The target is the SNARE-associated protein Snapin.

Target sequence: MAGAGSAAVSGAGTPVAGLAGRDLFAEGLLEFLRPAVQQLDSHVHAVRESQVELREQIDNLATELCRINEDQKVALDLDPYVKKLLNARRRVVLVNNILQNAQERLRRLNHSVAKETARRRAMLDSGVYPSGSPSK

Starting binder: SKRKKLVKKAAKLADEIEEQVDYNLSLAKKILKLLFADDEDDDDDDDDEDDAEEVLRELKKNIKKVKKIRSKLRKLLSKLVEEQEEEEEEEG

The two are predicted to dock like this:
Amino acid sequence: MAGAGSAAVSGAGTPVAGLAGRDLFAEGLLEFLRPAVQQLDSHVHAVRESQVELREQIDNLATELCRINEDQKVALDLDPYVKKLLNARRRVVLVNNILQNAQERLRRLNHSVAKETARRRAMLDSGVYPSGSPSK
Amino acid sequence: SKRKKLVKKAAKLADEIEEQVDYNLSLAKKILKLLFADDEDDDDDDDDEDDAEEVLRELKKNIKKVKKIRSKLRKLLSKLVEEQEEEEEEEG
């Protein structure tokens, strides 16, 4: 039974009166965001792995076209396609570097969301009573 | 000849790869911009939520599109190797 996310969305445009109402809404939003951040990170990781494999296959095709161009007398204008493939390979490396930076940011966001969720949960369970509660 | 047709298919795939990689780069930059735009005001950011959902949808589509290109690459590479082996056997 997982209808909590859709109910929270219906209240998104209206600030709820009182601190308890804001904390409950914020906690609901954080619980929704945490799986979304993790899902986005997982998809970015899958794209990165796919780019690594794509780069290898591009390199293989460029190598085969170079072999054909060197040892065949039929290879008219293969050089532009080899250059195109090598340029695309460079761009795949750039894509992976950018996605790595994005994954590092997503991991920080996931950590921040988890930390804020734990802080708000501790406040709700005990009010302000235990500071330094031994929870891991 | 059969090899000439395979080389033409390789040239067309090179163009498709270039287009896909340009899109991949554009998507990666969009993701960075979305994730590192923390200095935006929260009060005015309804469009940012829509942008994040759009990026997630584009990531899912990207995974599928790249898989298709990798499949085309694998098949073409296999055919190029097979054609070279057949020509070597005929000339030997």

Every structure here is a model, and every gain, loss or lack of change is computed rather than measured.

## Step 1: Positions 38 and 70

The binder edits are Asp38→Pro and Arg70→Lys. Asp38, in the loop, forms a salt bridge with Snapin's Arg105. Arg70, on helix 2, lies against target Glu53, Leu54 and Gln57, with a salt bridge to Glu53 and a backbone hydrogen bond involving Gln57.

The pair is predicted to weaken binding greatly, so the starting design remains the template. Pro38 makes no lasting contact, and Lys70 keeps only Glu53. Lysine preserves the charge but lacks arginine's broad guanidinium group, while proline restricts the backbone. Either could be responsible.

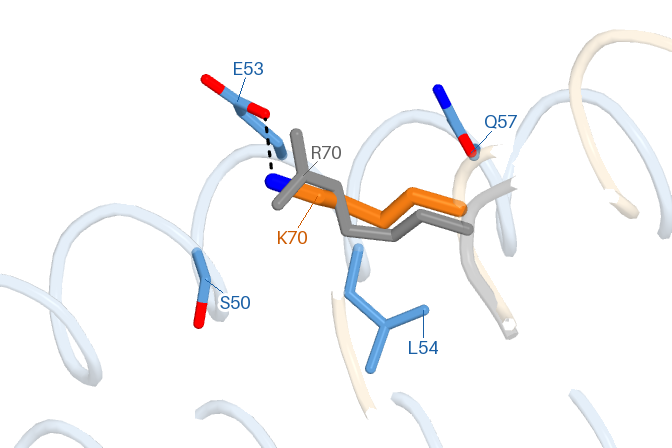
Arg70→Lys, with the old side chain in gray, the new one in orange, and target Ser50, Glu53, Leu54 and Gln57 in blue. Dashes in these pictures mark polar contacts in a single prediction; a bond that most other predictions lack is treated as absent in the text.

## Step 2: Position 28

Ala28→Leu enlarges a helix 1 residue that rests against Snapin's Ile98 and Leu99.

This is computed to be highly unfavorable and is dropped. The binder can no longer be placed with confidence, so no new contacts can be read. Probably the helices meet too closely here to admit leucine.

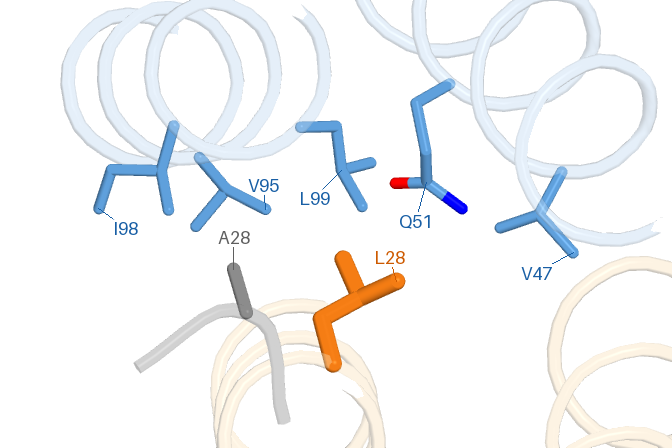
Ala28→Leu, with target Val47, Gln51, Val95, Ile98 and Leu99.

## Step 3: Positions 22 and 31

Asp22→Ser and Ile31→Gly both fall on helix 1. Asp22 forms a salt bridge with target Arg91, and Ile31 grazes target Leu99 and Ala102.

The variant is predicted to bind much more weakly, and the template stays. Ser22 hydrogen-bonds to Arg91, while Gly31 loses touch with Snapin. The binder repositions: its Glu18 pairs with Arg91, but its Asn24 leaves target Gln51 and Val95. The lost charge and glycine's poor helix propensity are both plausible causes.

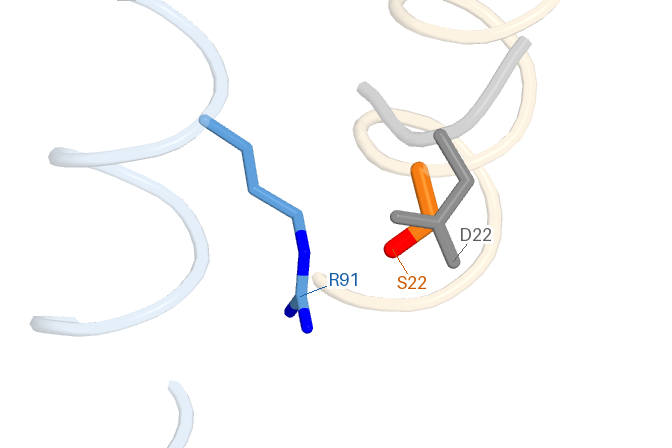
Asp22→Ser, with target Arg91.

## Step 4: Positions 11 and 38

Ala11→Gly removes a helix 1 methyl group that meets Snapin's Tyr81, and Asp38→Ser removes the loop charge paired with its Arg105.

Together they are predicted to be neutral, and neither is kept. Gly11 only brushes Tyr81, and Ser38 has no persistent partner. The salt bridge therefore looks dispensable, which suggests that the loss in step 1 comes from Lys70 or from proline itself.

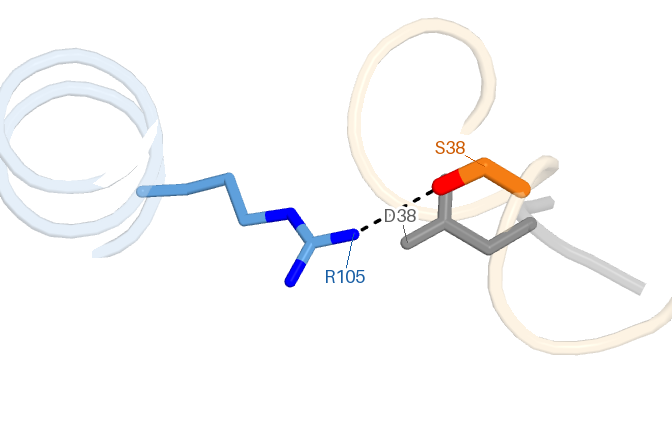
Asp38→Ser, with target Arg105.

## Step 5: Positions 14 and 46

Here the edits are Ala14→Ile and Asp46→Lys. Ala14, on helix 1, touches target Leu85. Asp46, on helix 2, has no regular contact with Snapin.

The combination is predicted to strengthen binding and becomes the template. Ile14 reaches target Leu61, Tyr81, Lys84 and Leu85, while Lys46 stays out of contact. Elsewhere, binder Glu49 gains target Phe32 and binder Val21 loses target Ala88. Isoleucine plausibly fills hydrophobic space that alanine leaves empty, though the charge reversal in an acidic stretch of the binder may also contribute.

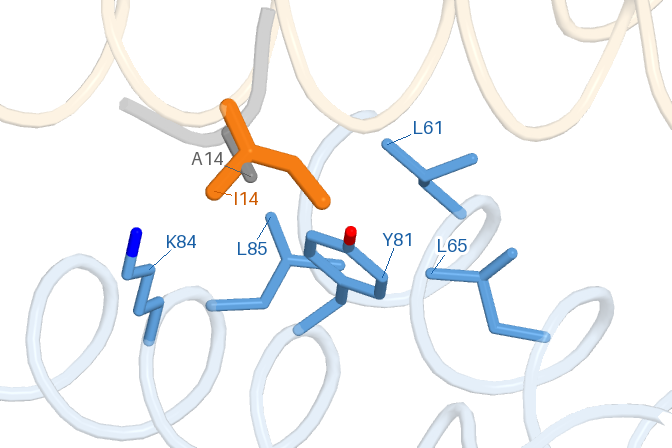
Ala14→Ile, with target Leu61, Leu65, Tyr81, Lys84 and Leu85.

## Step 6: Position 24

Asn24→Trp replaces a helix 1 residue that hydrogen-bonds to Snapin's Gln51 and leans on its Val95.

Predicted binding is about the same, so Asn24 stays. The indole spreads across target Val47, Gln51, Leu54, Val92 and Val95, but the hydrogen bond disappears, and binder Val21, Leu25 and Ala28 each give up some packing. The gains and losses seem to cancel.

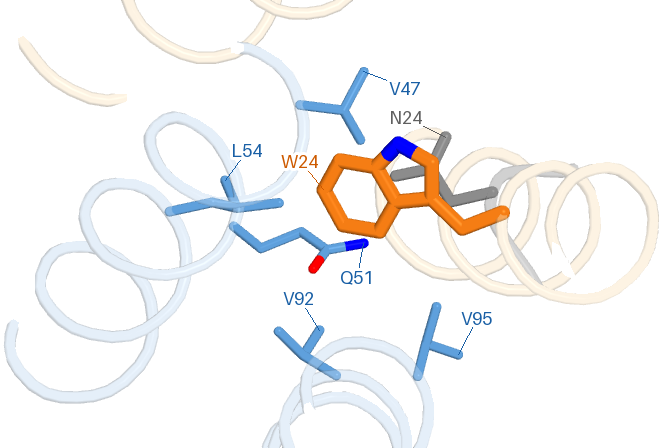
Asn24→Trp, with target Val47, Gln51, Leu54, Val92 and Val95.

## Step 7: Position 55

Val55→Thr alters a helix 2 residue in light contact with target Leu40.

The edit is predicted to be deleterious and is not carried forward. Thr55 touches Leu40 just as lightly, so the contacts explain little. Threonine resembles valine in shape, but its hydroxyl may be costly to shield from water beside a leucine.

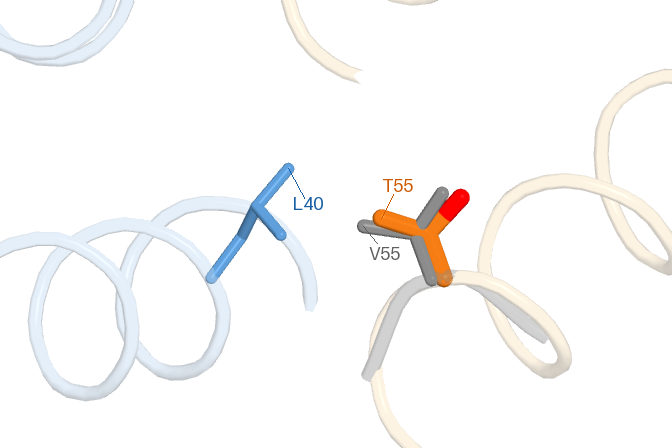
Val55→Thr, with target Leu40.

## Step 8: Position 56

Leu56→Phe puts an aromatic ring on helix 2, where leucine nestles against Snapin's Gln39 and Leu40.

This is predicted to weaken binding, and Leu56 is retained. Phe56 keeps Gln39 but trades Leu40 for target His43, and binder Glu49 loses target Phe32. The flat ring apparently cannot reproduce leucine's fit against Leu40.

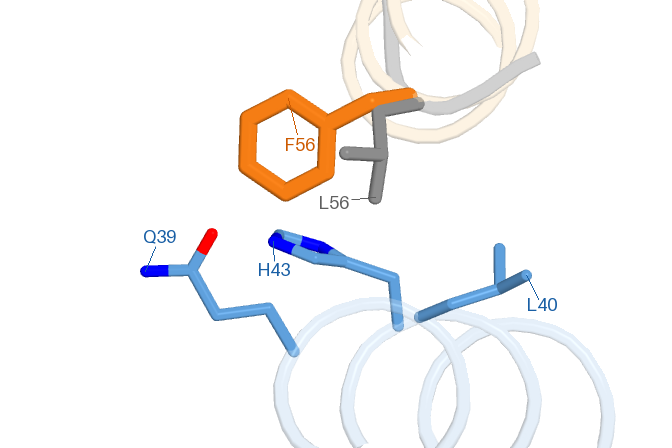
Leu56→Phe, with target Gln39, Leu40 and His43.

## Step 9: Positions 32 and 36

Leu32→Val and Phe36→Leu shrink two hydrophobic side chains. Leu32, on helix 1, contacts target Ile98 and Ala102, while Phe36, in the loop, lies along target Arg105.

The computed effect is neutral, leaving the template as it is. Val32 only skims the same partners, and Leu36 still meets Arg105. This end of the interface seems to tolerate smaller nonpolar groups, with no need for a ring at position 36.

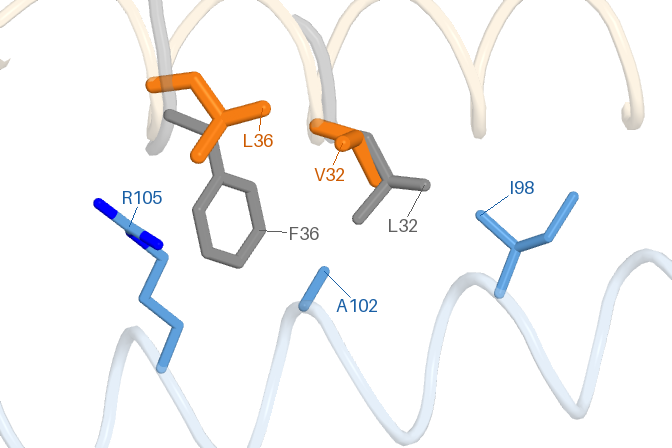
Leu32→Val and Phe36→Leu, with target Ile98, Ala102 and Arg105.

## Step 10: Positions 69 and 81

Ile69→Phe and Val81→Asn change two helix 2 residues that make only glancing contact, with target Leu54 and Glu64 respectively.

The pair is computed to be strongly unfavorable and is discarded. Phe69 has no stable target partner, and Asn81 just reaches target Arg67. The binder settles differently, its Leu56 leaving target Gln39 and its Leu59 and Lys60 leaving target His43. A bulky ring or a poorer helix former might disturb how helix 2 sits, but their effects cannot be separated.

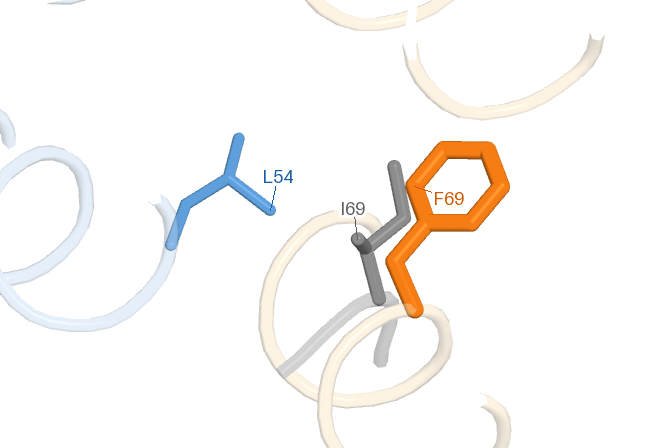
Ile69→Phe, with target Leu54.

## Step 11: Position 56

Leu56→Lys introduces a charge at the helix 2 position that touches Snapin's Gln39 and Leu40.

The variant is predicted to bind more weakly, so leucine stays. Lys56 hydrogen-bonds to Gln39 and lies against target His43. Like phenylalanine, it misses Leu40, suggesting that this hydrophobic contact is worth more than what either replacement gains.

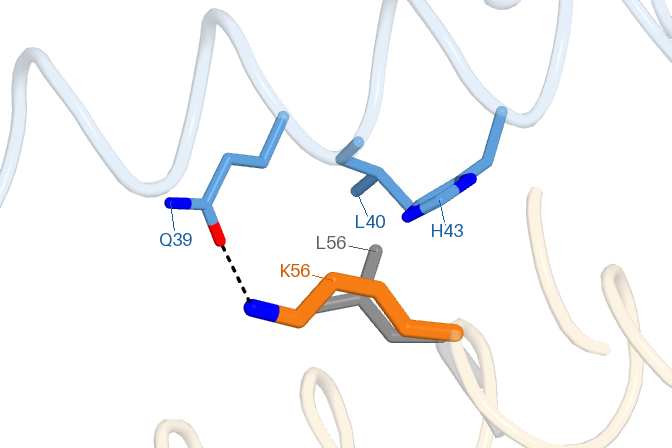
Leu56→Lys, with target Gln39, Leu40 and His43.

## Step 12: Positions 3 and 77

The edits are Arg3→Glu and Leu77→Arg. Arg3, on helix 1, rests on target Ile68, and Leu77, on helix 2, sits against target Gln57, Asn60 and Leu61.

They are predicted to be severely deleterious, and both are dropped. Glu3 merely brushes target Val74, and Arg77 keeps only Asn60. Binder Ile14 also loses Leu61, and binder Arg70 loses its hydrogen bond with Gln57. A charge likely suits the surface around Leu61 poorly, although Glu3 may share the blame.

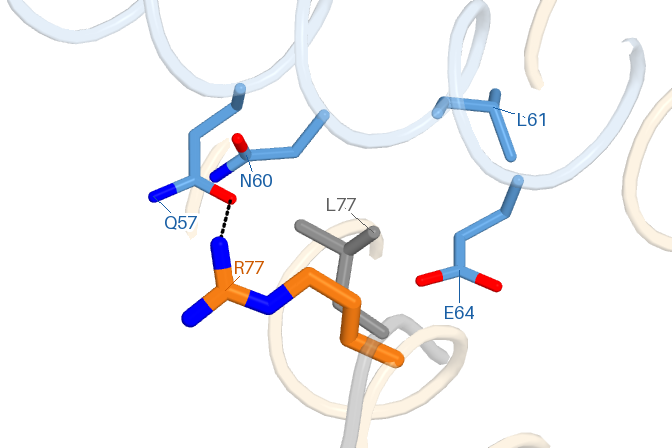
Leu77→Arg, with target Gln57, Asn60, Leu61 and Glu64.

## Step 13: Position 21

Val21→Leu lengthens a helix 1 side chain that contacts Snapin's Arg91 and Val92.

The edit is predicted to be beneficial, and this design becomes the template. Leu21 keeps both partners and adds target Ala88, while binder Glu18 gains a backbone hydrogen bond involving Arg91. Leucine's longer reach and better helix propensity probably outweigh the losses: binder Ile14 leaves target Leu61, binder Leu25 leaves target Leu94, and binder Asn24 no longer hydrogen-bonds to target Gln51.

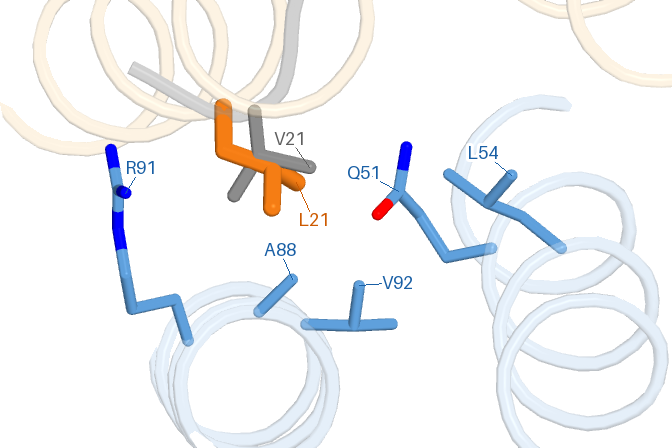
Val21→Leu, with target Gln51, Leu54, Ala88, Arg91 and Val92.

## Step 14: Position 29

Lys29→Tyr changes a helix 1 residue with no consistent target contact.

It is predicted to leave binding essentially unchanged and is not adopted. Tyr29 reaches target Ile98, while binder Val66 loses target Leu54. Extra contact at the rim may bury too little surface to matter.

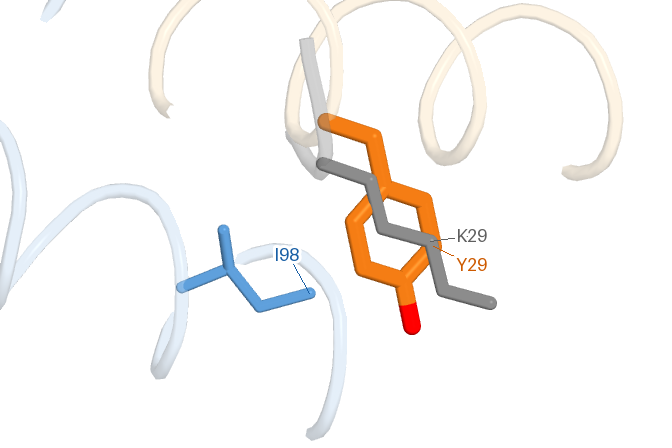
Lys29→Tyr, with target Ile98.

## Step 15: Position 49

Glu49→Met removes the charge from a helix 2 residue lying against Snapin's Phe32.

The prediction is neutral, so the template keeps Glu49. Met49 touches both Phe32 and target Leu33. Methionine looks like the better chemical match, and the contacts do not explain why it brings no clear gain.

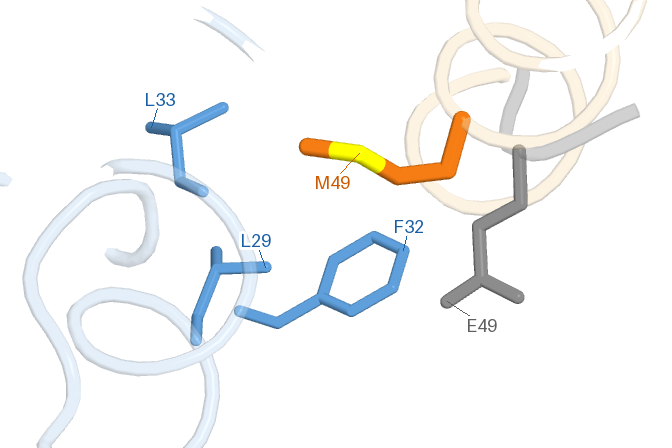
Glu49→Met, with target Leu29, Phe32 and Leu33.

## Step 16: Positions 37 and 80

Ala37→Lys changes a loop residue with no regular target partner. Leu80→Met changes a helix 2 residue that skims target Leu61, Glu64 and Ile68.

Computed binding hardly moves, and neither edit is kept. Lys37 remains free of the target, while Met80 settles against Leu61. Methionine probably serves as a similarly sized hydrophobic substitute.

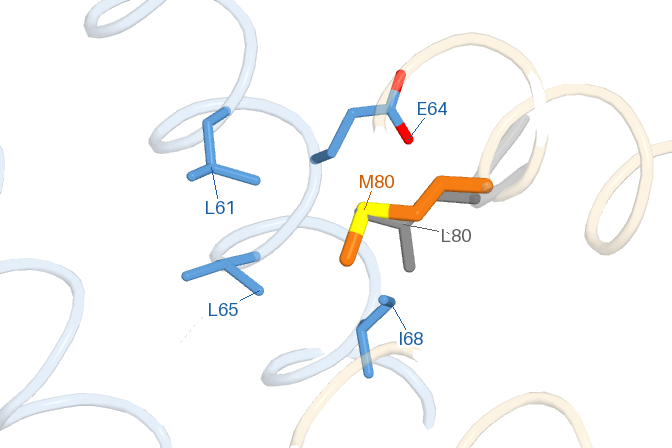
Leu80→Met, with target Leu61, Glu64, Leu65 and Ile68.

## Step 17: Position 39

Asp39→Glu extends an acidic loop residue that has no lasting contact with Snapin.

This is predicted to be neutral, and the template stands. Glu39 finds no dependable partner either, as might be expected when the charge is unchanged and the position lies off the interface.

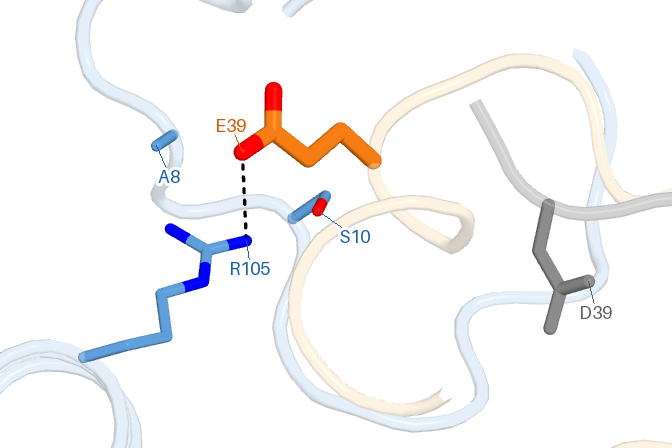
Asp39→Glu, with the old binder overlaid on the new pose and target Ala8, Ser10 and Arg105 drawn.

## What the predictions favor

The best design is the template from step 13, carrying Ala14→Ile, Val21→Leu and Asp46→Lys. It has a confidently modelled interface and is predicted to bind much more tightly than the starting design.

Final binder: SKRKKLVKKAAKLIDEIEEQLDYNLSLAKKILKLLFADDEDDDDDKDDEDDAEEVLRELKKNIKKVKKIRSKLRKLLSKLVEEQEEEEEEEG

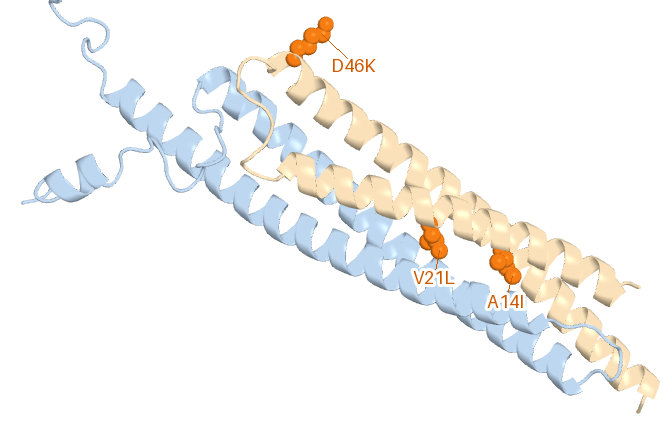
The whole final complex, with the target in pale blue, the binder in pale orange and the side chains that differ from the start as orange spheres.

On helix 1, the predictions favor aliphatic side chains sized to the available space. Leucine at 21, against Snapin's Ala88, Arg91 and Val92, is the only gain traced to a single edit. Isoleucine at 14, against its Tyr81, Lys84 and Leu85, is favored in combination with Lys46. Position 28, facing its Ile98 and Leu99, appears to need something as small as alanine.

On helix 2, they favor valine at 55 and leucine at 56, both against target Leu40. Binder Arg70, by target Glu53 and Gln57, and binder Leu77, by target Leu61, also look worth preserving. So do the binder's Asp22, paired with target Arg91, and its Ile31, Ile69 and Val81, though the evidence for all of these comes from paired edits.

The models argue against bulk at 28, polar groups beside target Leu40 and, less certainly, charge beside target Leu61 or proline in the loop. Added contact alone is not enough: larger or more hydrophobic residues at binder positions 24, 29 and 49 touch more of Snapin with no predicted gain in binding.